# Substitutions in a minibinder against a putative L-fuculose phosphate aldolase

The target was a putative L-fuculose phosphate aldolase from Streptomyces.

Target sequence: MSGPRPSKEFPLHTAFYQRDAEARAVVHLHSRQATGASCLEPWSDKSALPPLTPYFVMRVGQTPLLPYAPPGDREQAERMRALPFPFRAALLQNHGPVVTGTSVRAAVETVVELEETAALLLALGSSAARLLTAEEARELARRYESPWGD

Starting binder sequence: MSEEEREREELEEALRYFFKLVRLFPGEDIELSQRPDNGKHIRLVLTNNGNGKATLRLYIFSEDEEGEEEIELLEEEEVDLEELEEEAQ

The two are predicted to dock like this:
Amino acid sequence: MSGPRPSKEFPLHTAFYQRDAEARAVVHLHSRQATGASCLEPWSDKSALPPLTPYFVMRVGQTPLLPYAPPGDREQAERMRALPFPFRAALLQNHGPVVTGTSVRAAVETVVELEETAALLLALGSSAARLLTAEEARELARRYESPWGD
Amino acid sequence: MSEEEREREELEEALRYFFKLVRLFPGEDIELSQRPDNGKHIRLVLTNNGNGKATLRLYIFSEDEEGEEEIELLEEEEVDLEELEEEAQ
């Protein structure tokens, strides 16, 4: 007897643990700003959000957008697991974020920063914005050991 | 304190930390889990019920030999959301 079932995104927690031996915790949040960002065209193949701030690059890193799937779709989790580049956070298209961390506190910090970055992106709307350059983002990622690039 | 109780306390601490930084809106939930031990892991879920109350649920997850997930609800508690947010201050 298992009682009420948690969200259908359980396979995404497992997928993170399977793909990253250093992952100690996963957080999934149905948050307004990150969900809103998940409804936009992704900035690149590897990240739904652009390198808008140093804190996004340092604390979150590249955040792939997983194409829309109905609740409970196991193929979405498999697609995330199989992505050939590093990340600690992903956005589920039209849904919200799932993040991992080396501790549960670290994962919470990551999902909060992701929500804040999404809020900034949505607030800018179609305004032209200066993004961190590829070199600036790569330098931060190397220094802070966050996932960016290959 | 048992290992399960320690893990639960770590998740609850992280949840209090979350509330220091952000709010959970009506109908929203947050799910937190830790890496499985012996094929089992716990998951804490907090749902804002939208009536000033929230429901805190603790699950244990495991897989059988065939890879089928087994899910058990261990605890469920309704809490006053305002009190929970005040404890995070």

All structures and binding outcomes described here were computed, not measured.

## The binder's sheet and first helix

The first substitution, V45D, replaced a valine in the binder's second strand that grazed target Pro6. Predicted binding after V45D was stronger, and the variant became the running best. Asp45 made no lasting contact with the target. Binder Glu31 shifted from target Ser7 to Glu9, and binder Ser33 settled against target His13, but the contacts did not clearly explain the gain.

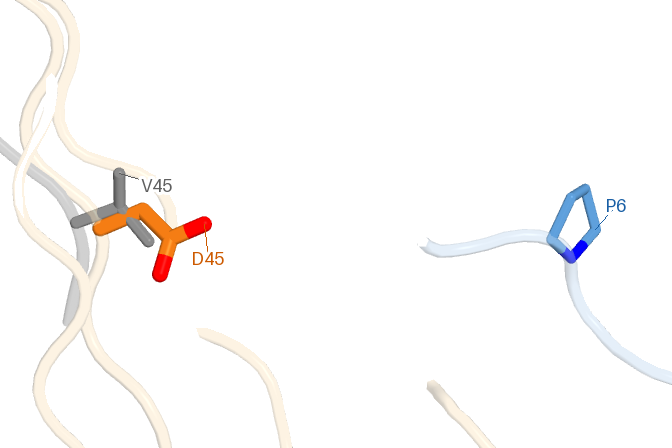
V45D near target Pro6, with the old side chain in gray, the new one in orange and the target in blue. These views use one predicted model apiece and draw its polar contacts as dashes; some don't hold up in repeat predictions, and the text doesn't count them.

A14T altered a first-helix alanine that rested on target Val104. It appeared highly detrimental to modelled binding. Thr14 reached both Val104 and Val108 of the target, while binder Tyr17 and Asp29 lost hydrogen bonds to target Glu109 and His30, respectively. The larger side chain may have disturbed the seating of the helix.

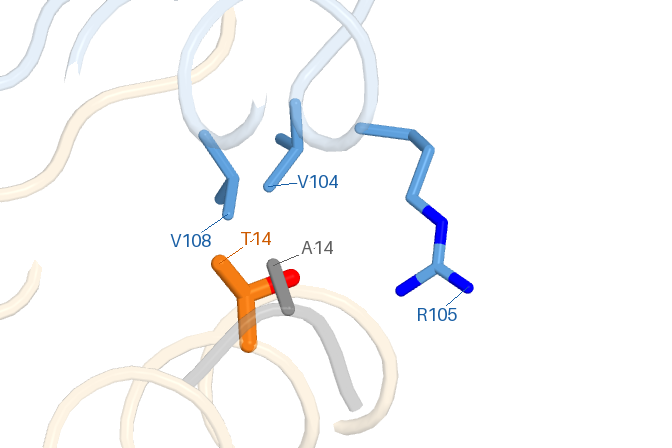
A14T beside target Val104, Arg105 and Val108.

Further along the helix, L21I replaced a leucine lying against target Val112. In this variant, the binder's predicted hold was essentially unchanged, and leucine was retained. Ile21 also met target Val112, suggesting that either isomer could supply this hydrophobic contact.

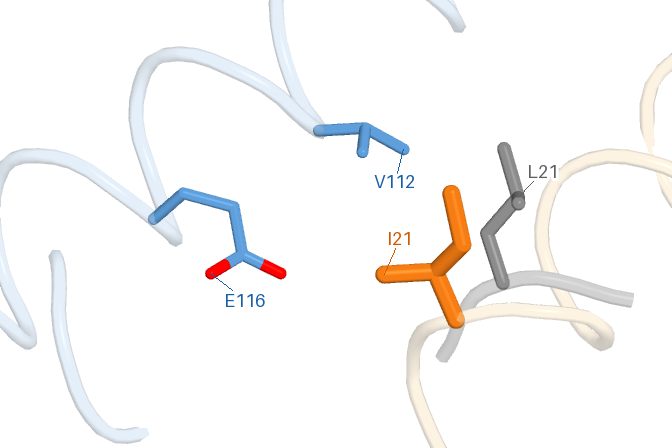
L21I with target Val112 and Glu116.

L32T placed a smaller, polar residue in the first strand, where leucine had contacted target Val27 and Val104. Computed binding after L32T was stronger, and it joined V45D in the running best. Thr32 kept only the Val27 contact, and the binder shifted. Its Glu13 and Tyr17 took over target Val104 from its Leu11 and Ala14, and its Leu21 reached target Val27. Less bulk on the strand may have let the helix settle more favorably.

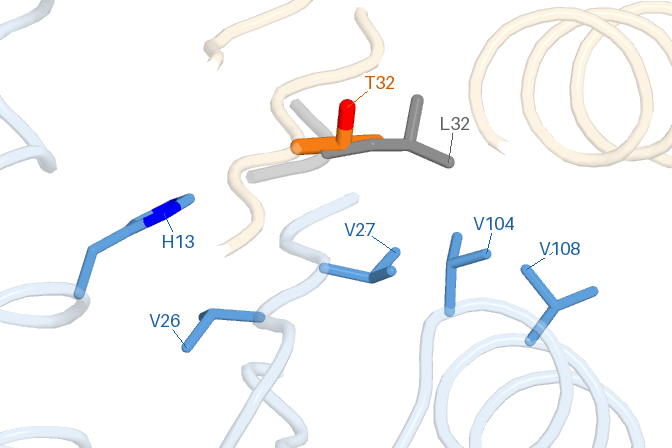
L32T among target His13, Val26, Val27, Val104 and Val108.

The next variant combined E28A, Q34H and I71L. The binder's loop residue Glu28 had brushed target His30, Ser31 and Arg32, and its fourth-strand Ile71 had skimmed target Pro6. Its first-strand Gln34 had touched target Val104 and made a backbone hydrogen bond to target Tyr17. The set appeared inconsequential for predicted binding and was not kept. Ala28 only grazed His30, His34 kept Val104 but lost the hydrogen bond, and Leu71 sat more firmly on Pro6. Small gains and losses may have cancelled.

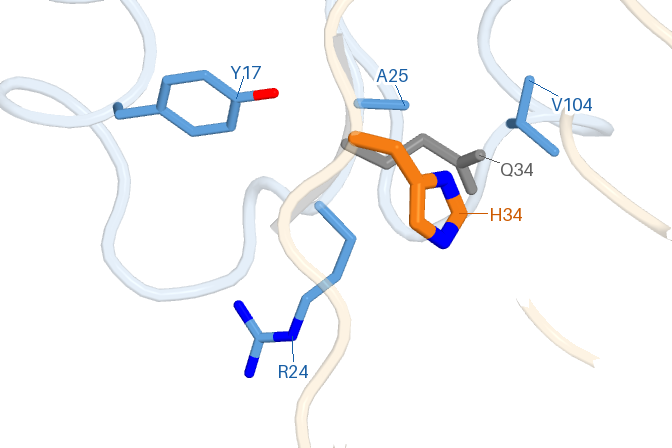
Q34H with target Tyr17, Arg24, Ala25 and Val104.

I30S replaced a first-strand isoleucine seated on target Leu29. In this variant, the binder's modelled hold was much weaker. Ser30 made only glancing contact with target His28 and Leu29, probably because it was too short and polar to cover the leucine.

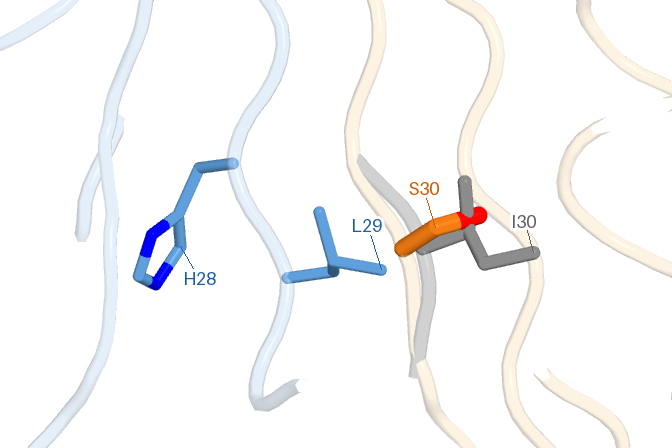
I30S next to target His28 and Leu29.

F18A removed a helix phenylalanine that had no persistent target contact in the running best. Predicted binding after F18A was much weaker. Ala18 did not engage the target either, so interface contacts offered no explanation. The ring may have supported the binder's own fold, holding the helix against the sheet.

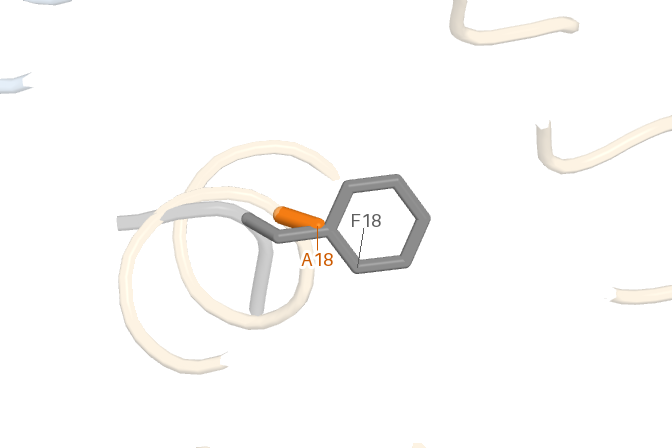
F18A, with no target residue near enough to be drawn.

K20Y exchanged a helix lysine that lightly touched target Val108. It appeared to matter little for computed binding and was not carried forward. Tyr20 lay against Val108, but binder Phe25 lost target Val112, so one hydrophobic contact may have been traded for another.

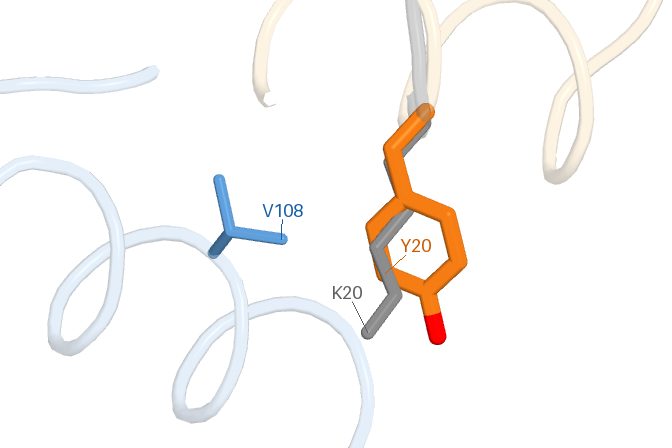
K20Y beside target Val108.

## The first strand, its preceding loop and its neighbors

E31D shortened a first-strand glutamate that hydrogen-bonded to target Ser7, lay near the like charge of target Glu9, and both touched and paired backbones with target His28. In this variant, the binder's expected hold was about the same, and glutamate stayed. Asp31 preserved the pairing, met target Phe10 and hydrogen-bonded to target His13. The backbone pairing may have mattered more than the side chain's particular partners.

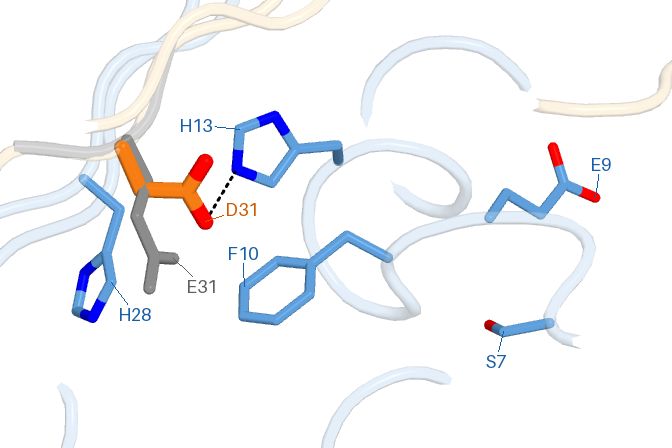
E31D among target Ser7, Glu9, Phe10, His13 and His28.

V22L, F25A and S62E were made together. Binder Phe25, in the loop after the helix, had contacted target Leu29, Ser31, Val112 and Glu115, whereas the helix's Val22 and the third strand's Ser62 had no lasting contacts. Modelled binding after these substitutions was much weaker. The binder moved, Ala25 and Glu62 did not engage the target, and Leu22 only skimmed target Val111, Val112 and Glu115. Loss of the aromatic ring was a plausible cause, though it was not tested alone.

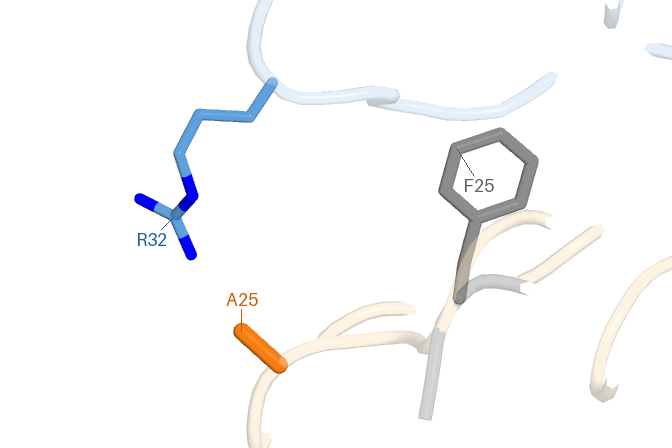
F25A near target Arg32, with the old binder superimposed on the new pose.

Another variant carried Y17F, F25M and E28L. Binder Tyr17 had lain across target Val104, Arg105 and Val108, Phe25 had spanned the patch around target Leu29 and Val112, and Glu28 had brushed target His30 to Arg32. The combination appeared strongly detrimental to predicted binding. Phe17 lost target Val108, Met25 retained only Leu29 and Val112, and Leu28 met target Ser31. Reduced coverage of the target helix may have been responsible, but no single substitution could be blamed.

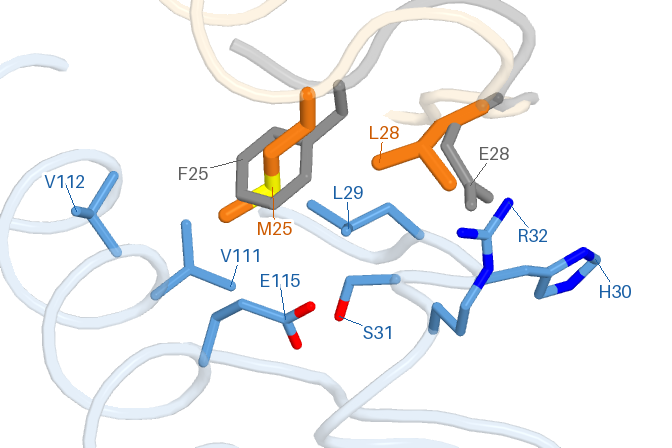
F25M and E28L with target Leu29 to Arg32, Val111, Val112 and Glu115.

In the second strand, R43M replaced an arginine that hydrogen-bonded to target Ser7 and leaned on Phe10. In this variant, the binder's computed hold was roughly unchanged, and the running best stood. Met43 contacted target Phe10 and His13, while binder Glu31 gained a hydrogen bond to His13. The arginine's charge therefore seemed dispensable.

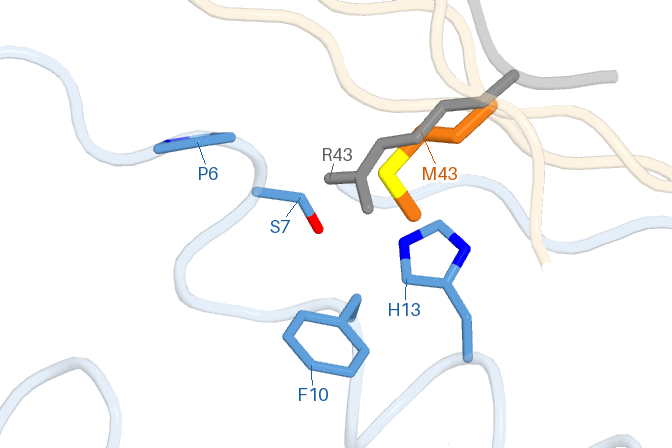
R43M with target Pro6, Ser7, Phe10 and His13.

D29S, S33N and R43H changed that arginine along with a loop aspartate that grazed target His28 to His30 and a first-strand serine. The serine had hydrogen-bonded to target His13 and Tyr17 and paired with the backbone of Val26. Predicted binding after these substitutions was much weaker. Ser29 gained backbone pairing with target His30, but Asn33 lost the hydrogen bond to His13, and His43 left Ser7 and Phe10 for Pro6. The binder also shifted, taking its Tyr17 off target Val104 and Val108. This rearrangement may have outweighed the added pairing, although the individual effects were not separated.

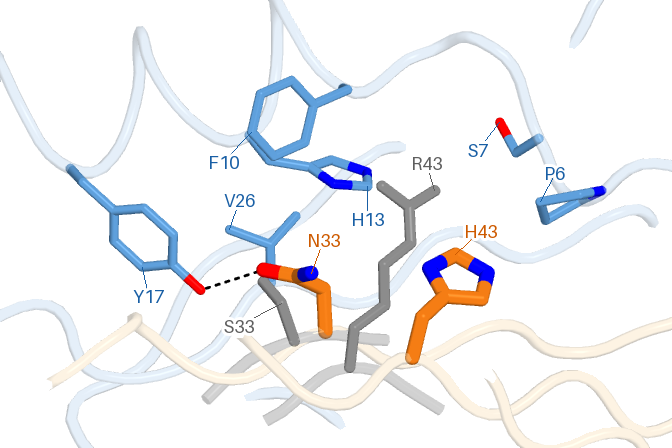
S33N and R43H among target Pro6, Ser7, Phe10, His13, Tyr17 and Val26.

I30L, R43S and I71V spanned the binder's sheet. Ile30 had rested on target Leu29, Arg43 had engaged target Ser7 and Phe10, and Ile71 had just reached target Pro6. The set appeared beneficial to modelled binding, and all three entered the running best. Leu30 still covered Leu29, and Ser43 only brushed Pro6 and Phe10. Val71 contacted target Met1 and Pro6 and paired backbones with Ser2, while binder Tyr59 gained Pro6 and binder Ser33 gained Phe10. Closer engagement of the target's N-terminal segment was a likely reason, with credit belonging to the combination.

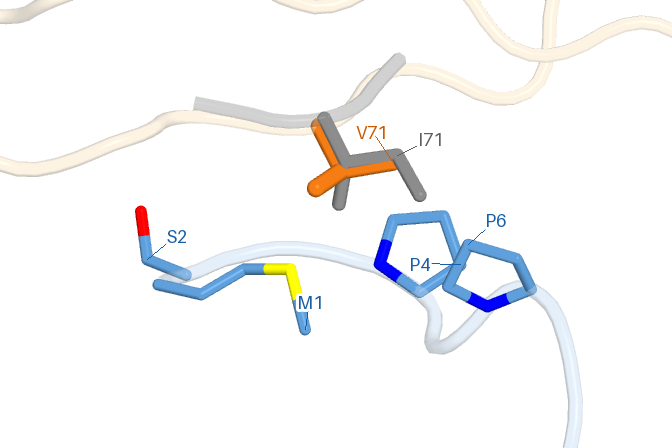
I71V beside target Met1, Ser2, Pro4 and Pro6.

## The target's valine patch and N-terminal segment

A14Q lengthened the helix alanine, which by then only grazed target Val104. In this variant, the binder's predicted hold was weaker. Gln14 pressed against Val104, but binder Ser33 and Asp37 lost their packing with target Phe10 and Arg24, respectively. As with threonine, added bulk here seemed to buy local contact at the expense of the fit elsewhere.

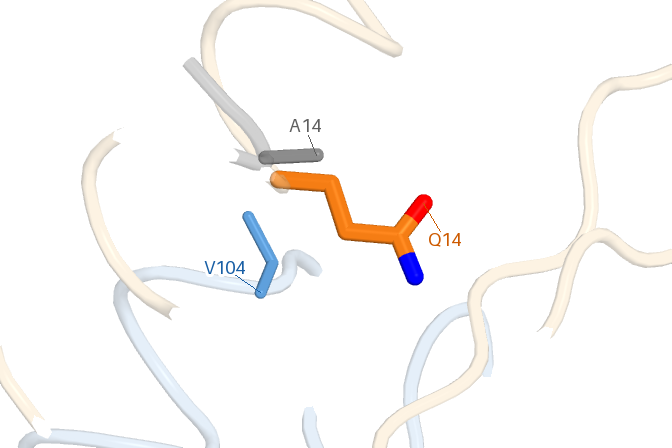
A14Q next to target Val104.

Q34L replaced the first-strand glutamine, which in the running best lay against target Ala25. Computed binding after Q34L was weaker. Leu34 met target Val104 instead, and binder Tyr17 lost that contact, while binder Phe25 lost target Val112. Histidine had earlier touched Val104 without displacing the tyrosine, so the cost may have come from leucine competing with the helix.

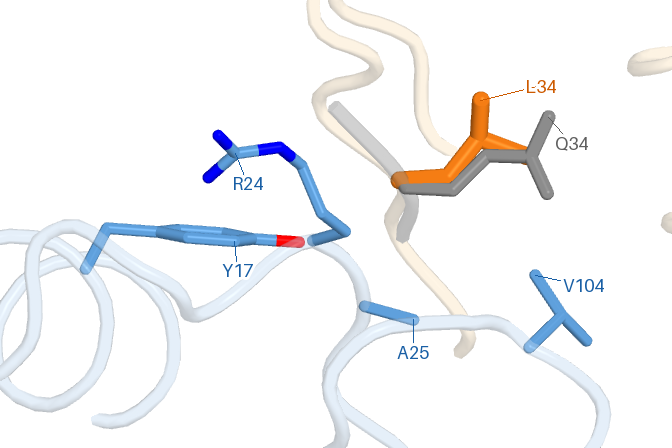
Q34L with target Tyr17, Arg24, Ala25 and Val104.

K20F, F61A and V71I were introduced together. Binder Lys20 had skimmed target Val108, third-strand Phe61 had bridged target Pro6 and Phe10, and Val71 had engaged target Met1, Ser2 and Pro6. The set appeared highly detrimental to predicted binding. Phe20 settled on Val108, but Ala61 kept only Phe10, and Ile71 kept only Pro6, losing the backbone pairing. A looser grip on the N-terminal segment was the probable cause, though no substitution was isolated.

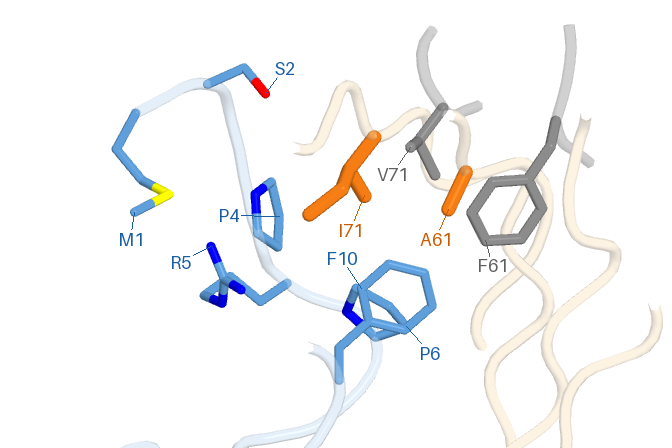
V71I and F61A with target Met1, Ser2, Pro4, Arg5, Pro6 and Phe10.

L21F enlarged the helix leucine, which now sat on target Val27 and Val108. In this variant, the binder's modelled hold was weaker. Phe21 kept those partners and added target Leu29 and Val111, but binder Phe25 lost target Glu115 and binder Gln34 lost target Ala25. Since isoleucine had been tolerated in an earlier pose, the ring may have been too large to fit without displacing its neighbors.

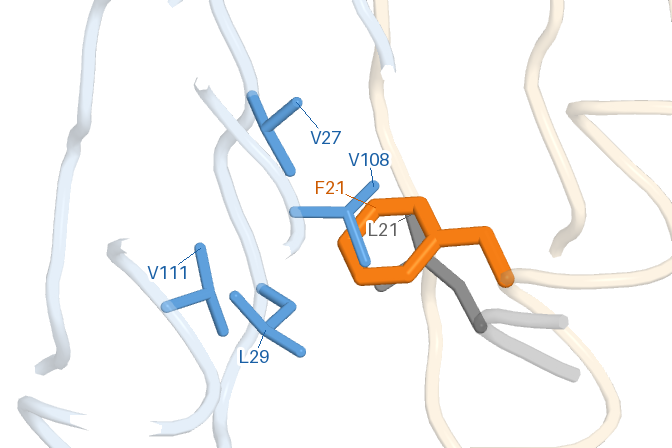
L21F among target Val27, Leu29, Val108 and Val111.

## The whole interface

The best design overall carried I30L, L32T, R43S, V45D and I71V. It was predicted to bind far better than the starting design, and its interface was modelled with confidence.

Final binder sequence: MSEEEREREELEEALRYFFKLVRLFPGEDLETSQRPDNGKHISLDLTNNGNGKATLRLYIFSEDEEGEEEVELLEEEEVDLEELEEEAQ

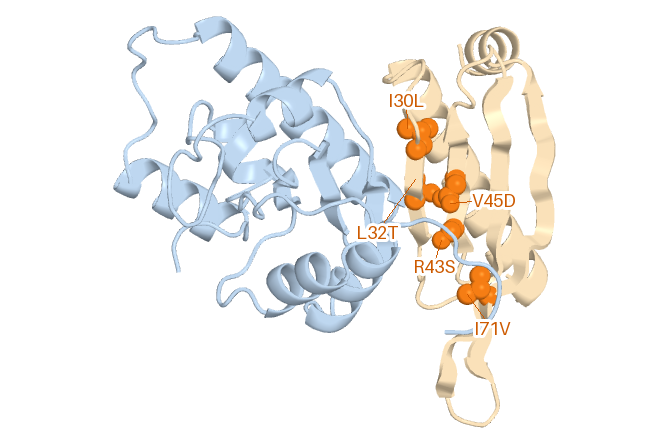
The final complex, with the target in pale blue, the binder in pale orange and the side chains that differ from the start as orange spheres.

The predictions favored a binder strand paired with the target's backbone, joining binder Glu31, Ser33 and the adjoining Arg35 to target His28, Val26 and Arg24. Along it, they favored an aliphatic residue at position 30 over target Leu29, threonine over leucine at 32, and glutamine over leucine at 34. Either acidic residue served at 31. In the best design, binder Ser33 also hydrogen-bonded to target His13 and Tyr17, and binder Asp37 formed a salt bridge with target Arg24.

On one side of this strand, the favored designs covered the target's valine-rich surface with binder Tyr17, a medium-sized aliphatic residue at 21 and the ring of Phe25. On the other, binder Tyr59 and Phe61 met target Pro6, while binder Glu69 and Val71 paired with the backbone of target Ser2. Position 43 did not need a positive charge, and aspartate was preferred to valine at 45 for unclear reasons.

The predictions argued against enlarging binder Ala14 or Leu21, placing serine at 30, or removing the ring of Phe18 despite its lack of steady target contact. They also disfavored combinations that replaced binder Tyr17, Phe25, Ser33 or Phe61, although those residues were never changed alone.